Changes to a nanobody against a GreA/GreB C-terminal domain-containing protein

The target is a transcription elongation factor GreA/GreB C-terminal domain-containing protein from Caulobacteraceae; the sequence may be one domain of it.

Target sequence: MFTRPPVYALADDVPKLQVLAQRSERDAPGAVLFAEEFDRLCVLSHGGKDPFVRPGSWLTYRDLRTKEERRVRLSHPGDGDQGADDVSMLSPLGAALIGLMEDAIFRWSEADGRLRAIKVVSIET
Starting nanobody, the first template: QVQLVESGGGLVQPRGSLRLSCAASGFTFSNYFMSWYRQAPGKEREMVSTINPSGSTTNYSDSVKGRFTISRDNAKNTVYLHMNSLKPEDTAVYYCNALGLEDSPWGQGTQVTVSS

A model of the two together, with the target as the first chain:
């Protein structure tokens, strides 16, 4: 069992996140994790000083096993235009990232049993 | 025909307590974050608290943190706001709302008045 860091969302983002959390099809590999993280969101009426990962955010994360850093954009699964750097919110990585603040560390198990751990290095504003 | 009906307001002395209720109908209540807002005369409506669908995660504005407690009963389609240590600046009309529900109407609200 992994201790999960706090996760945040702006109230304005909740409608789109709600739709993703309510999808009855659980075919996407991150859908279960996304629904879990959606239920954990601390919803704020407006942004503060500290950024957190939102739908459409560009961010850099570090894989804590490989030490590789990647700059990615957290994207909606239905956007249609998926560049090489787009990470779907319904992928395991995307579900792990939603709502995290800078410096947060998230650990989870993927479907194949592999343990993943990432750190949010920076969030672009 | 979404309906949100607030109740439980009243006149109370400083440091007093009140419990507000919000009865919801016309949507699947248990799927939505619920929130309490308040609006004082001449001010904009402000969010004071939120609660997730399961009821396990709550958030509060700085002005009410430690004094107010939000809760929900999904079997009764009802959200509550327990208000303790009330202050004159808490005087407002209180409203509940379902976050993410498109075109959710506002109810009439319930008046809370804290005398000085």
């Amino acid at each position: 069992m992994f201790t999960r860091p706090p996760v945040y969302a702006l109230a304005d983002d909740v409608p789109k996140l709600q739709v993703l959390a309510q999808r009855s099809e659980r075919d996407a590999p991150g859908a279960v994790l996304f629904a879990e993280e959606f239920d954990r969101l601390c919803v704020l009426s407006h942004g503060g000083k500290d950024p957190f990962v939102r739908p459409g955010s560009w961010l850099t994360y570090r894989d804590l096993r490989t030490k590789e850093e990647r700059r990615v954009r957290l994207s909606h699964p239905g956007d249609g235009d998926q560049g090489a750097d787009d990470v779907s919110m319904l992928s395991p990585l995307g579900a792990a990232l939603i709502g995290l603040m800078e410096d947060a560390i998230f650990r989870w198990s993927e479907a194949d049993g592999r343990l993943r751990a990432i750190k949010v290095v920076s969030i672009e504003t | 025909q979404v309906q949100l009906v607030e109740s439980g307001g009243g006149l109370v002395q400083p440091r007093g307590s009140l419990r507000l209720s919000c009865a919801a109908s016309g949507f699947t209540f248990s799927n939505y974050f619920m929130s309490w807002y308040r609006q004082a005369p001449g001010k904009e409506r402000e969010m004071v608290s939120t609660i997730n669908p399961s009821g396990s995660t709550t958030n509060y504005s700085d002005s009410v943190k430690g004094r107010f407690t939000i809760s929900r009963d999904n079997a009764k389609n009802t959200v509550y706001l327990h208000m303790n240590s009330l202050k004159p600046e808490d005087t407002a009309v209180y409203y509940c709302n379902a976050l993410g529900l498109e075109d959710s109407p506002w109810g009439q609200g319930t008046q809370v008045t804290v005398s000085s």

Every structure here is predicted, and every verdict on binding comes from interface scores computed on those structures, not from measurement. Residues are numbered sequentially along each chain.

1. Gly100 sits in the nanobody's CDR3, with only slight contact to the target's Val14 and Pro15. What happens on changing Gly100 to Tyr? The variant is predicted to bind far more weakly, and the template stays as it was. The model no longer places Tyr100 reliably against the target, so it offers no new contacts to read. A likely reason is size: a bulky ring replaces a residue with no side chain where the two proteins already lie close.

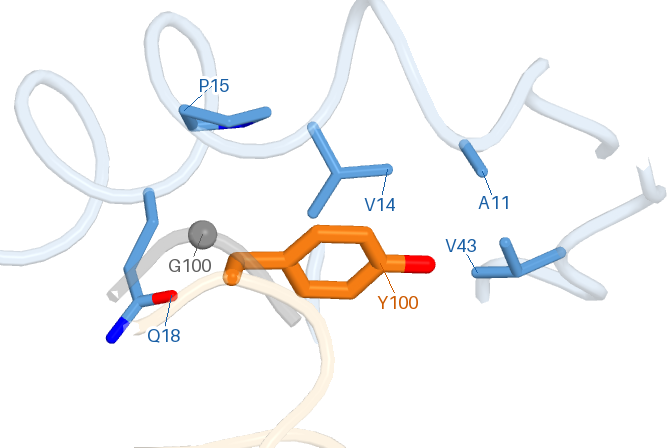
Gly100 to Tyr, with the old side chain in gray, the new one in orange and the target's residues, including Val14 and Pro15, in blue. Only one of the repeated predictions is pictured each time, with dashes for its possible hydrogen bonds; a bond that most other predictions lack is treated as absent in the text.

2. Pro53, in CDR2, lies near the target's Phe38 and Asp39 but makes little of either. Would a side chain that can hydrogen-bond do more, as in Pro53 to His? This change ranks worse, and the template is kept. His53 does gain a hydrogen bond to the target's Asp39 and a contact with its Phe38. Elsewhere, though, the binder's Asn52 loses its hydrogen bond to the Asp39 side chain and its packing there, and the binder's Phe33 loses touch with the target's Leu41. The new bond probably costs more than it brings.

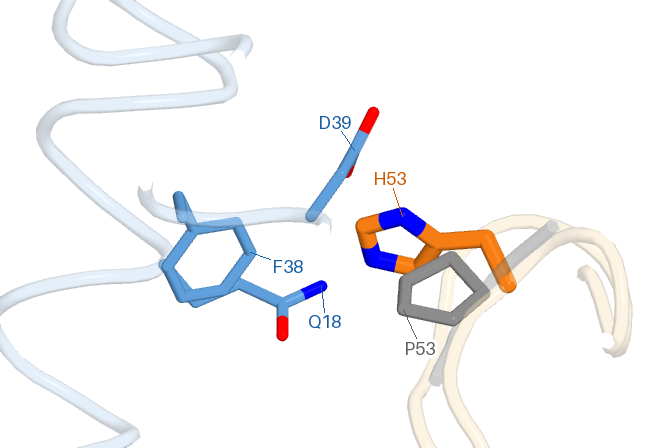
Pro53 to His, drawn with the target's Gln18, Phe38 and Asp39.

3. Tyr32, in CDR1, lays its ring against the target's Gln18. What if only the ring's hydroxyl is removed, by changing Tyr32 to Phe? The complex is predicted to be stabilized, and Phe32 enters the template. The contact with Gln18 remains. Since the hydroxyl had no hydrogen bond to the target in the model, losing a polar group that went unused there may be what helps.

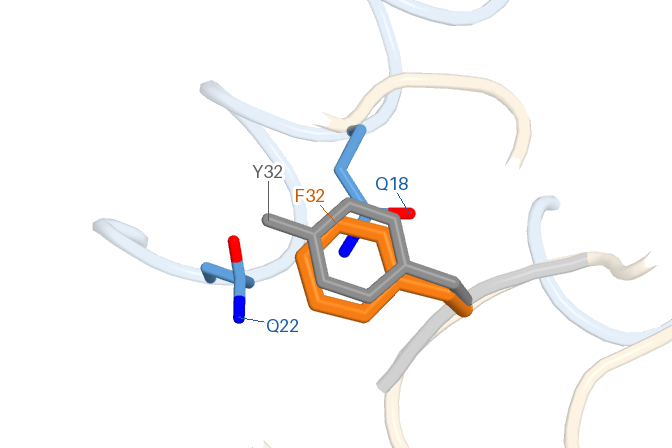
Tyr32 to Phe, drawn with the target's Gln18 and Gln22.

4. Phe33, also in CDR1, rests against the target's Phe38, Leu41 and Val43. Can a smaller nonpolar side chain do the same work, as in Phe33 to Leu? It is predicted to weaken binding, so Phe33 stays in the template. Leu33 keeps Phe38 and Val43 and picks up the target's Val14, but gives up Leu41. Two CDR2 contacts vanish as well: the hydrogen bond from Thr50 to the backbone of Val43, and Thr57 against Cys42. Leucine is greasy enough, but probably too small to fill the space of the aromatic ring.

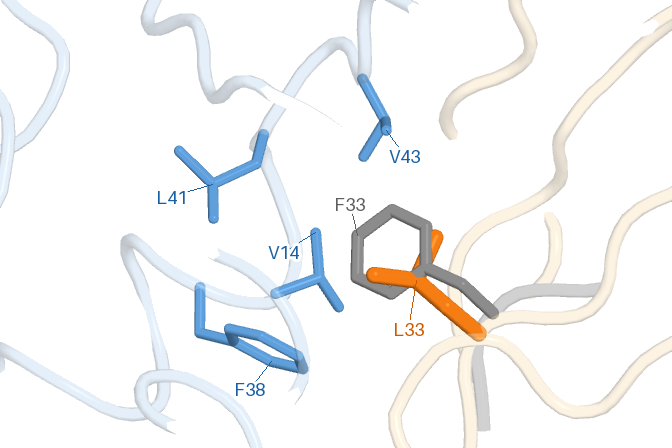
Phe33 to Leu, drawn with the target's Val14, Phe38, Leu41 and Val43.

5. Asn31, in CDR1, meets the target through its backbone, which hydrogen-bonds to Gln18. Does its side chain matter, then, if Asn31 becomes Thr? The variant ranks about level with the template, which is left unchanged. The backbone bond to Gln18 persists, and Thr31 adds a hydrogen bond to the target's Gln22. The near tie fits a position where the backbone does the main work, though the contacts don't explain why the extra bond brings no clear gain.

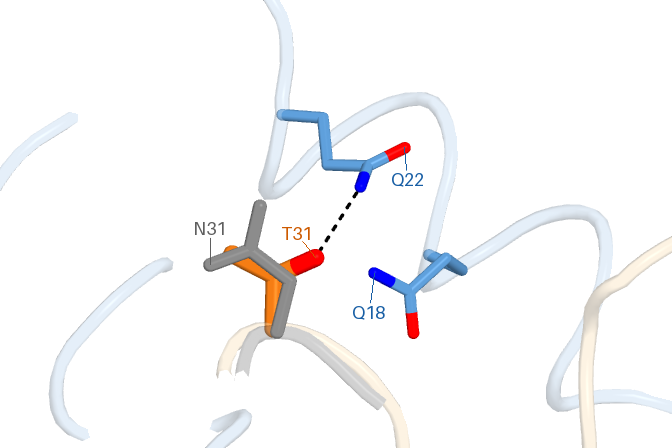
Asn31 to Thr, drawn with the target's Gln18 and Gln22.

6. Back to Phe33 and its nonpolar neighbors on the target, Phe38, Leu41 and Val43. What does a negative charge do here, in Phe33 to Glu? The complex is predicted to be strongly destabilized, and the template keeps Phe33. No dependable placement of Glu33 emerges. Burying a charge among greasy side chains is costly, which probably accounts for the result.

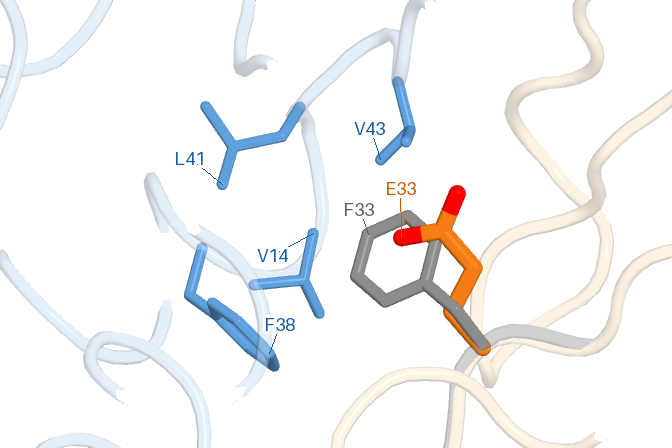
Phe33 to Glu, laid onto the earlier design's pose, with the target's Val14, Phe38, Leu41 and Val43.

7. Two changes now arrive together: Phe32 to Ser in CDR1 and Asn52 to Tyr in CDR2. Phe32 covers the target's Gln18, while Asn52 packs against Asp39 and hydrogen-bonds to its backbone. Can the binder spare both? The pair ranks far worse, and neither change is kept. The model finds no trustworthy position for either new residue. The pair removes an aromatic contact and a hydrogen-bonding side chain at once, and this round cannot say which loss weighs more.

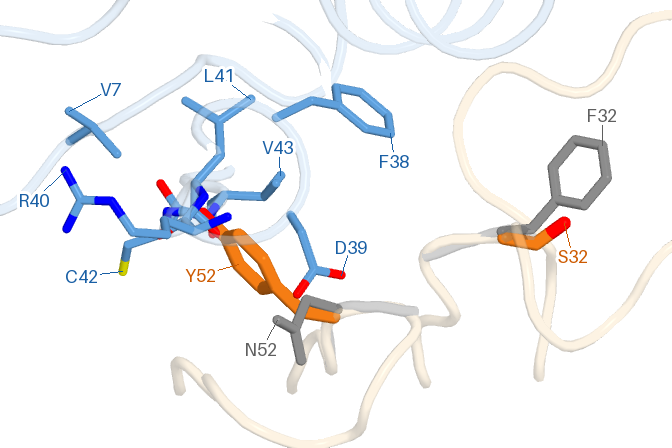
Phe32 to Ser and Asn52 to Tyr, laid onto the earlier design's pose, with target residues including Phe38, Asp39 and Val43.

8. Pro53 is tested again, this time with a small polar residue: Pro53 to Ser. In the template it only grazes the target's Asp39. Does a more compact hydrogen-bonding group fare better than His53 did? It too is predicted to bind more weakly, and Pro53 remains. Ser53 hydrogen-bonds to Asp39, yet Phe33 loses Leu41, Thr50 loses its bond to the backbone of Val43, and Ser54 loses its backbone bond to Asp39. As with histidine, one added polar contact seems not to repay those lost around it.

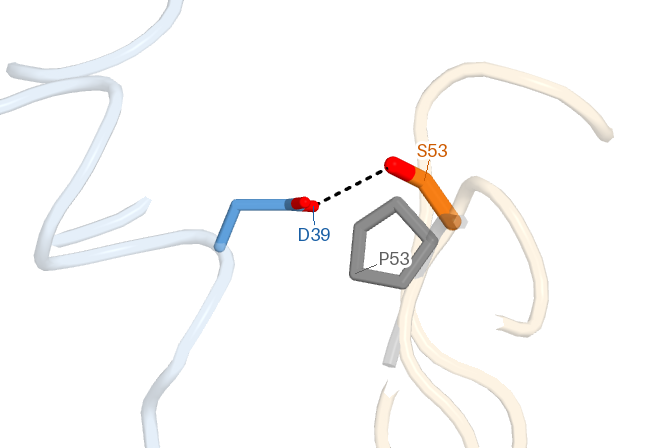
Pro53 to Ser, drawn with the target's Asp39.

9. Thr57, in CDR2, sits against the target's Cys42. What follows from trading its hydroxyl for a methyl group, Thr57 to Val? Binding is predicted to strengthen, and Val57 joins the template. The new side chain still touches Cys42 and now reaches Arg40 too. A nonpolar side chain of nearly the same size probably suits this contact better than one carrying a hydroxyl.

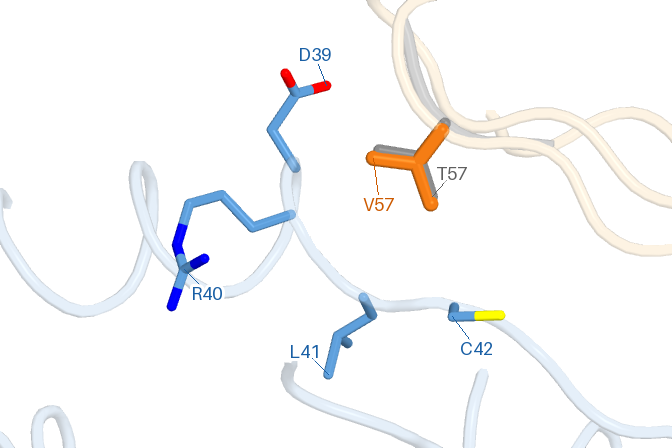
Thr57 to Val, drawn with the target's Asp39, Arg40, Leu41 and Cys42.

10. If Val57 touches Arg40 and Cys42, might a large aromatic residue cover more of them? The change is Val57 to Tyr. It is predicted to weaken binding severely, and the template keeps valine. Tyr57 has no reliable placement in the model. The ring is much larger than valine and brings back a hydroxyl, so poor fit is the likeliest explanation.

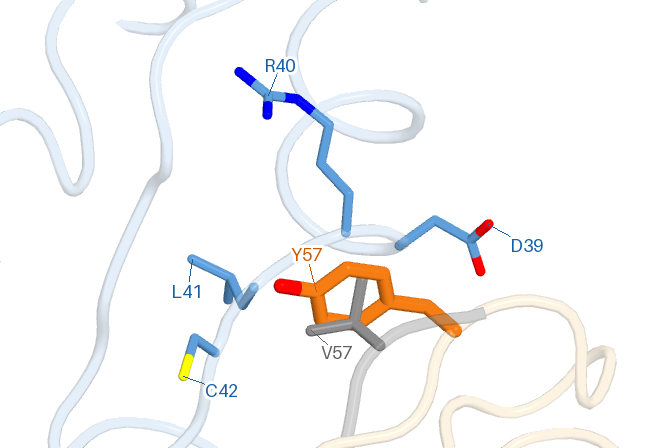
Val57 to Tyr, drawn with the target's Asp39, Arg40, Leu41 and Cys42.

11. The next pair is Thr50 to Glu and Val57 to Ile, both in CDR2. Thr50 packs on the target's Val43 and hydrogen-bonds to its backbone; Val57 holds Arg40 and Cys42. Does the interface tolerate a charge at one position and a slightly longer nonpolar chain at the other? The double variant ranks far worse and is dropped. Neither residue is placed with confidence. A charge beside Val43 is a plausible cause, but the isoleucine was never tried alone, so its share is unknown.

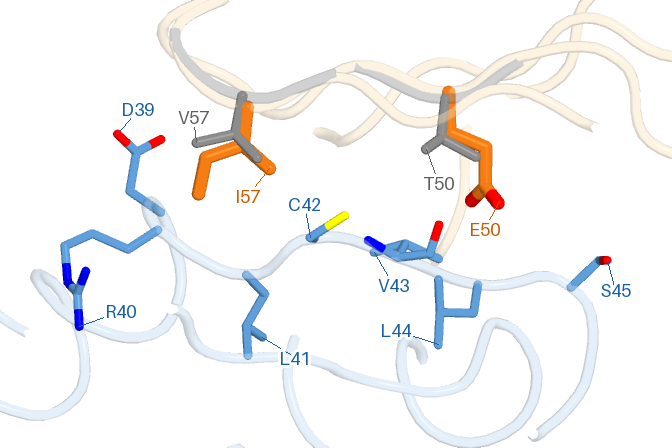
Thr50 to Glu and Val57 to Ile, laid onto the earlier design's pose, with target residues including Arg40, Cys42 and Val43.

12. Positions 32 and 52 change together once more, as Phe32 to Gln and Asn52 to Phe. The old residues still cover Gln18 and hold Asp39, respectively. Does this polar-for-aromatic and aromatic-for-polar exchange work? The complex is predicted to be greatly destabilized, and the template stands. Again the model cannot settle either side chain. Phe52 cannot make the side-chain hydrogen bond that Asn52 made, and Gln32 has no ring, but the two effects cannot be separated.

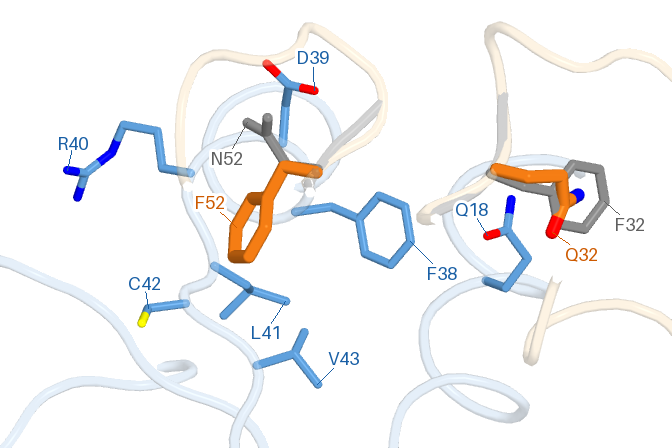
Phe32 to Gln and Asn52 to Phe, laid onto the earlier design's pose, with target residues including Gln18, Asp39 and Val43.

13. Asn31 to Met is now joined with Val57 to Phe. Asn31 offers its backbone to Gln18, and Val57 touches Arg40 and Cys42. Do two larger nonpolar side chains add grip? They are predicted to bind far more weakly, and neither is carried forward. Yet the local contacts survive or grow: Met31 keeps the Gln18 bond and adds contacts with Gln22, and Phe57 still meets Arg40 and Cys42. The losses are elsewhere, in Phe33 to Leu41, Thr50 to the backbone of Val43, and the backbone of Ser54 to Asp39. Added bulk may disturb these neighbors, though which change is responsible remains open.

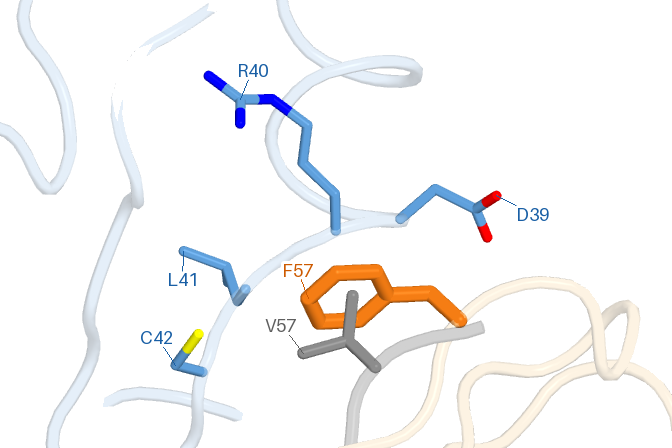
Val57 to Phe, drawn with the target's Asp39, Arg40, Leu41 and Cys42.

14. Phe32 is now changed alone, to Pro. Is a compact nonpolar residue enough against Gln18? It ranks far worse, and Phe32 stays. Pro32 keeps only a trace of contact with Gln18, and the binder's Leu99, in CDR3, comes away from the target's Val14. Proline has no aromatic ring to lay over Gln18, which probably matters here.

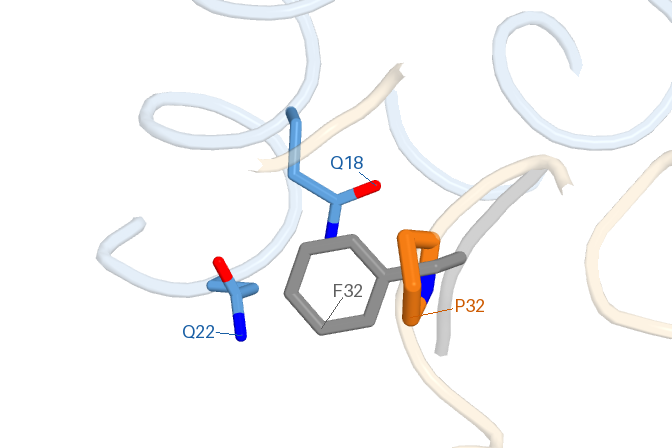
Phe32 to Pro, drawn with the target's Gln18 and Gln22.

15. Asn31 to Thr returns, now with Ser56 to Gly in CDR2. Asn31 gives its backbone bond to Gln18, and Ser56 makes only a faint contact with Asp39. What does the pair do? It is predicted to bind more tightly, and both changes enter the template. Thr31 keeps the backbone bond, while Gly56 has no lasting contact with the target. The contacts don't explain the gain. Thr31 alone was about neutral in an earlier template, which hints at Gly56 or the combination, but Gly56 was not tested by itself.

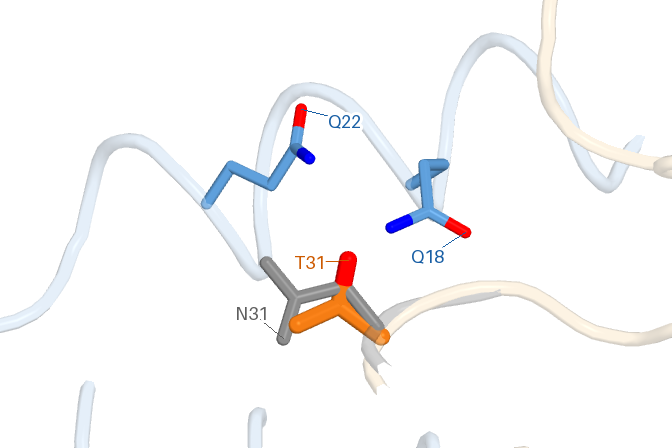
Asn31 to Thr, drawn with the target's Gln18 and Gln22.

The overall best design carries Thr31, Phe32, Gly56 and Val57, and is predicted to bind far more tightly than the starting nanobody.

Final sequence: QVQLVESGGGLVQPRGSLRLSCAASGFTFSTFFMSWYRQAPGKEREMVSTINPSGGVTNYSDSVKGRFTISRDNAKNTVYLHMNSLKPEDTAVYYCNALGLEDSPWGQGTQVTVSS

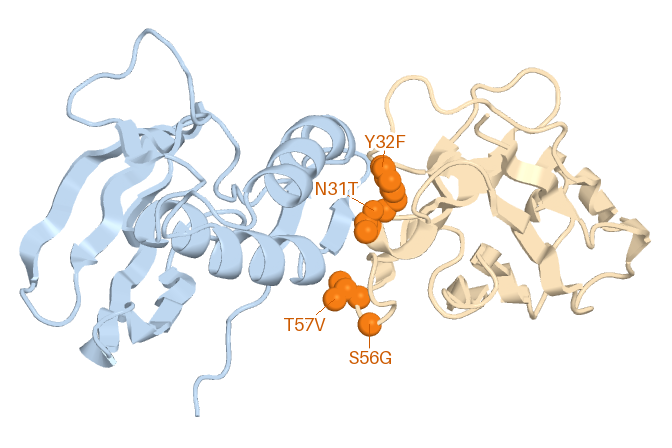
The whole final complex, with the target in pale blue, the binder in pale orange and the side chains that differ from the start as orange spheres.

What does this target want from a binder? The predictions favor an aromatic, uncharged Phe33 against Phe38, Leu41 and Val43, and a Phe32 without a hydroxyl over Gln18. They favor a compact nonpolar Val57 beside Arg40 and Cys42; tyrosine there fares badly, while phenylalanine and isoleucine failed only in company. Asn52 and Ser54 hold Asp39 by hydrogen bonds, and Thr50 and Asn59 hold the backbone of Val43. Replacing Asn52 or Thr50 went badly, though always alongside another change. Position 31 works mainly through its backbone and accepts Asn or Thr. Pro53 is best left alone, since new bonds to Asp39 came with losses nearby, and Gly100 should not become a bulky tyrosine. Above all, avoid a charge at position 33, and judge a new contact by what its neighbors keep.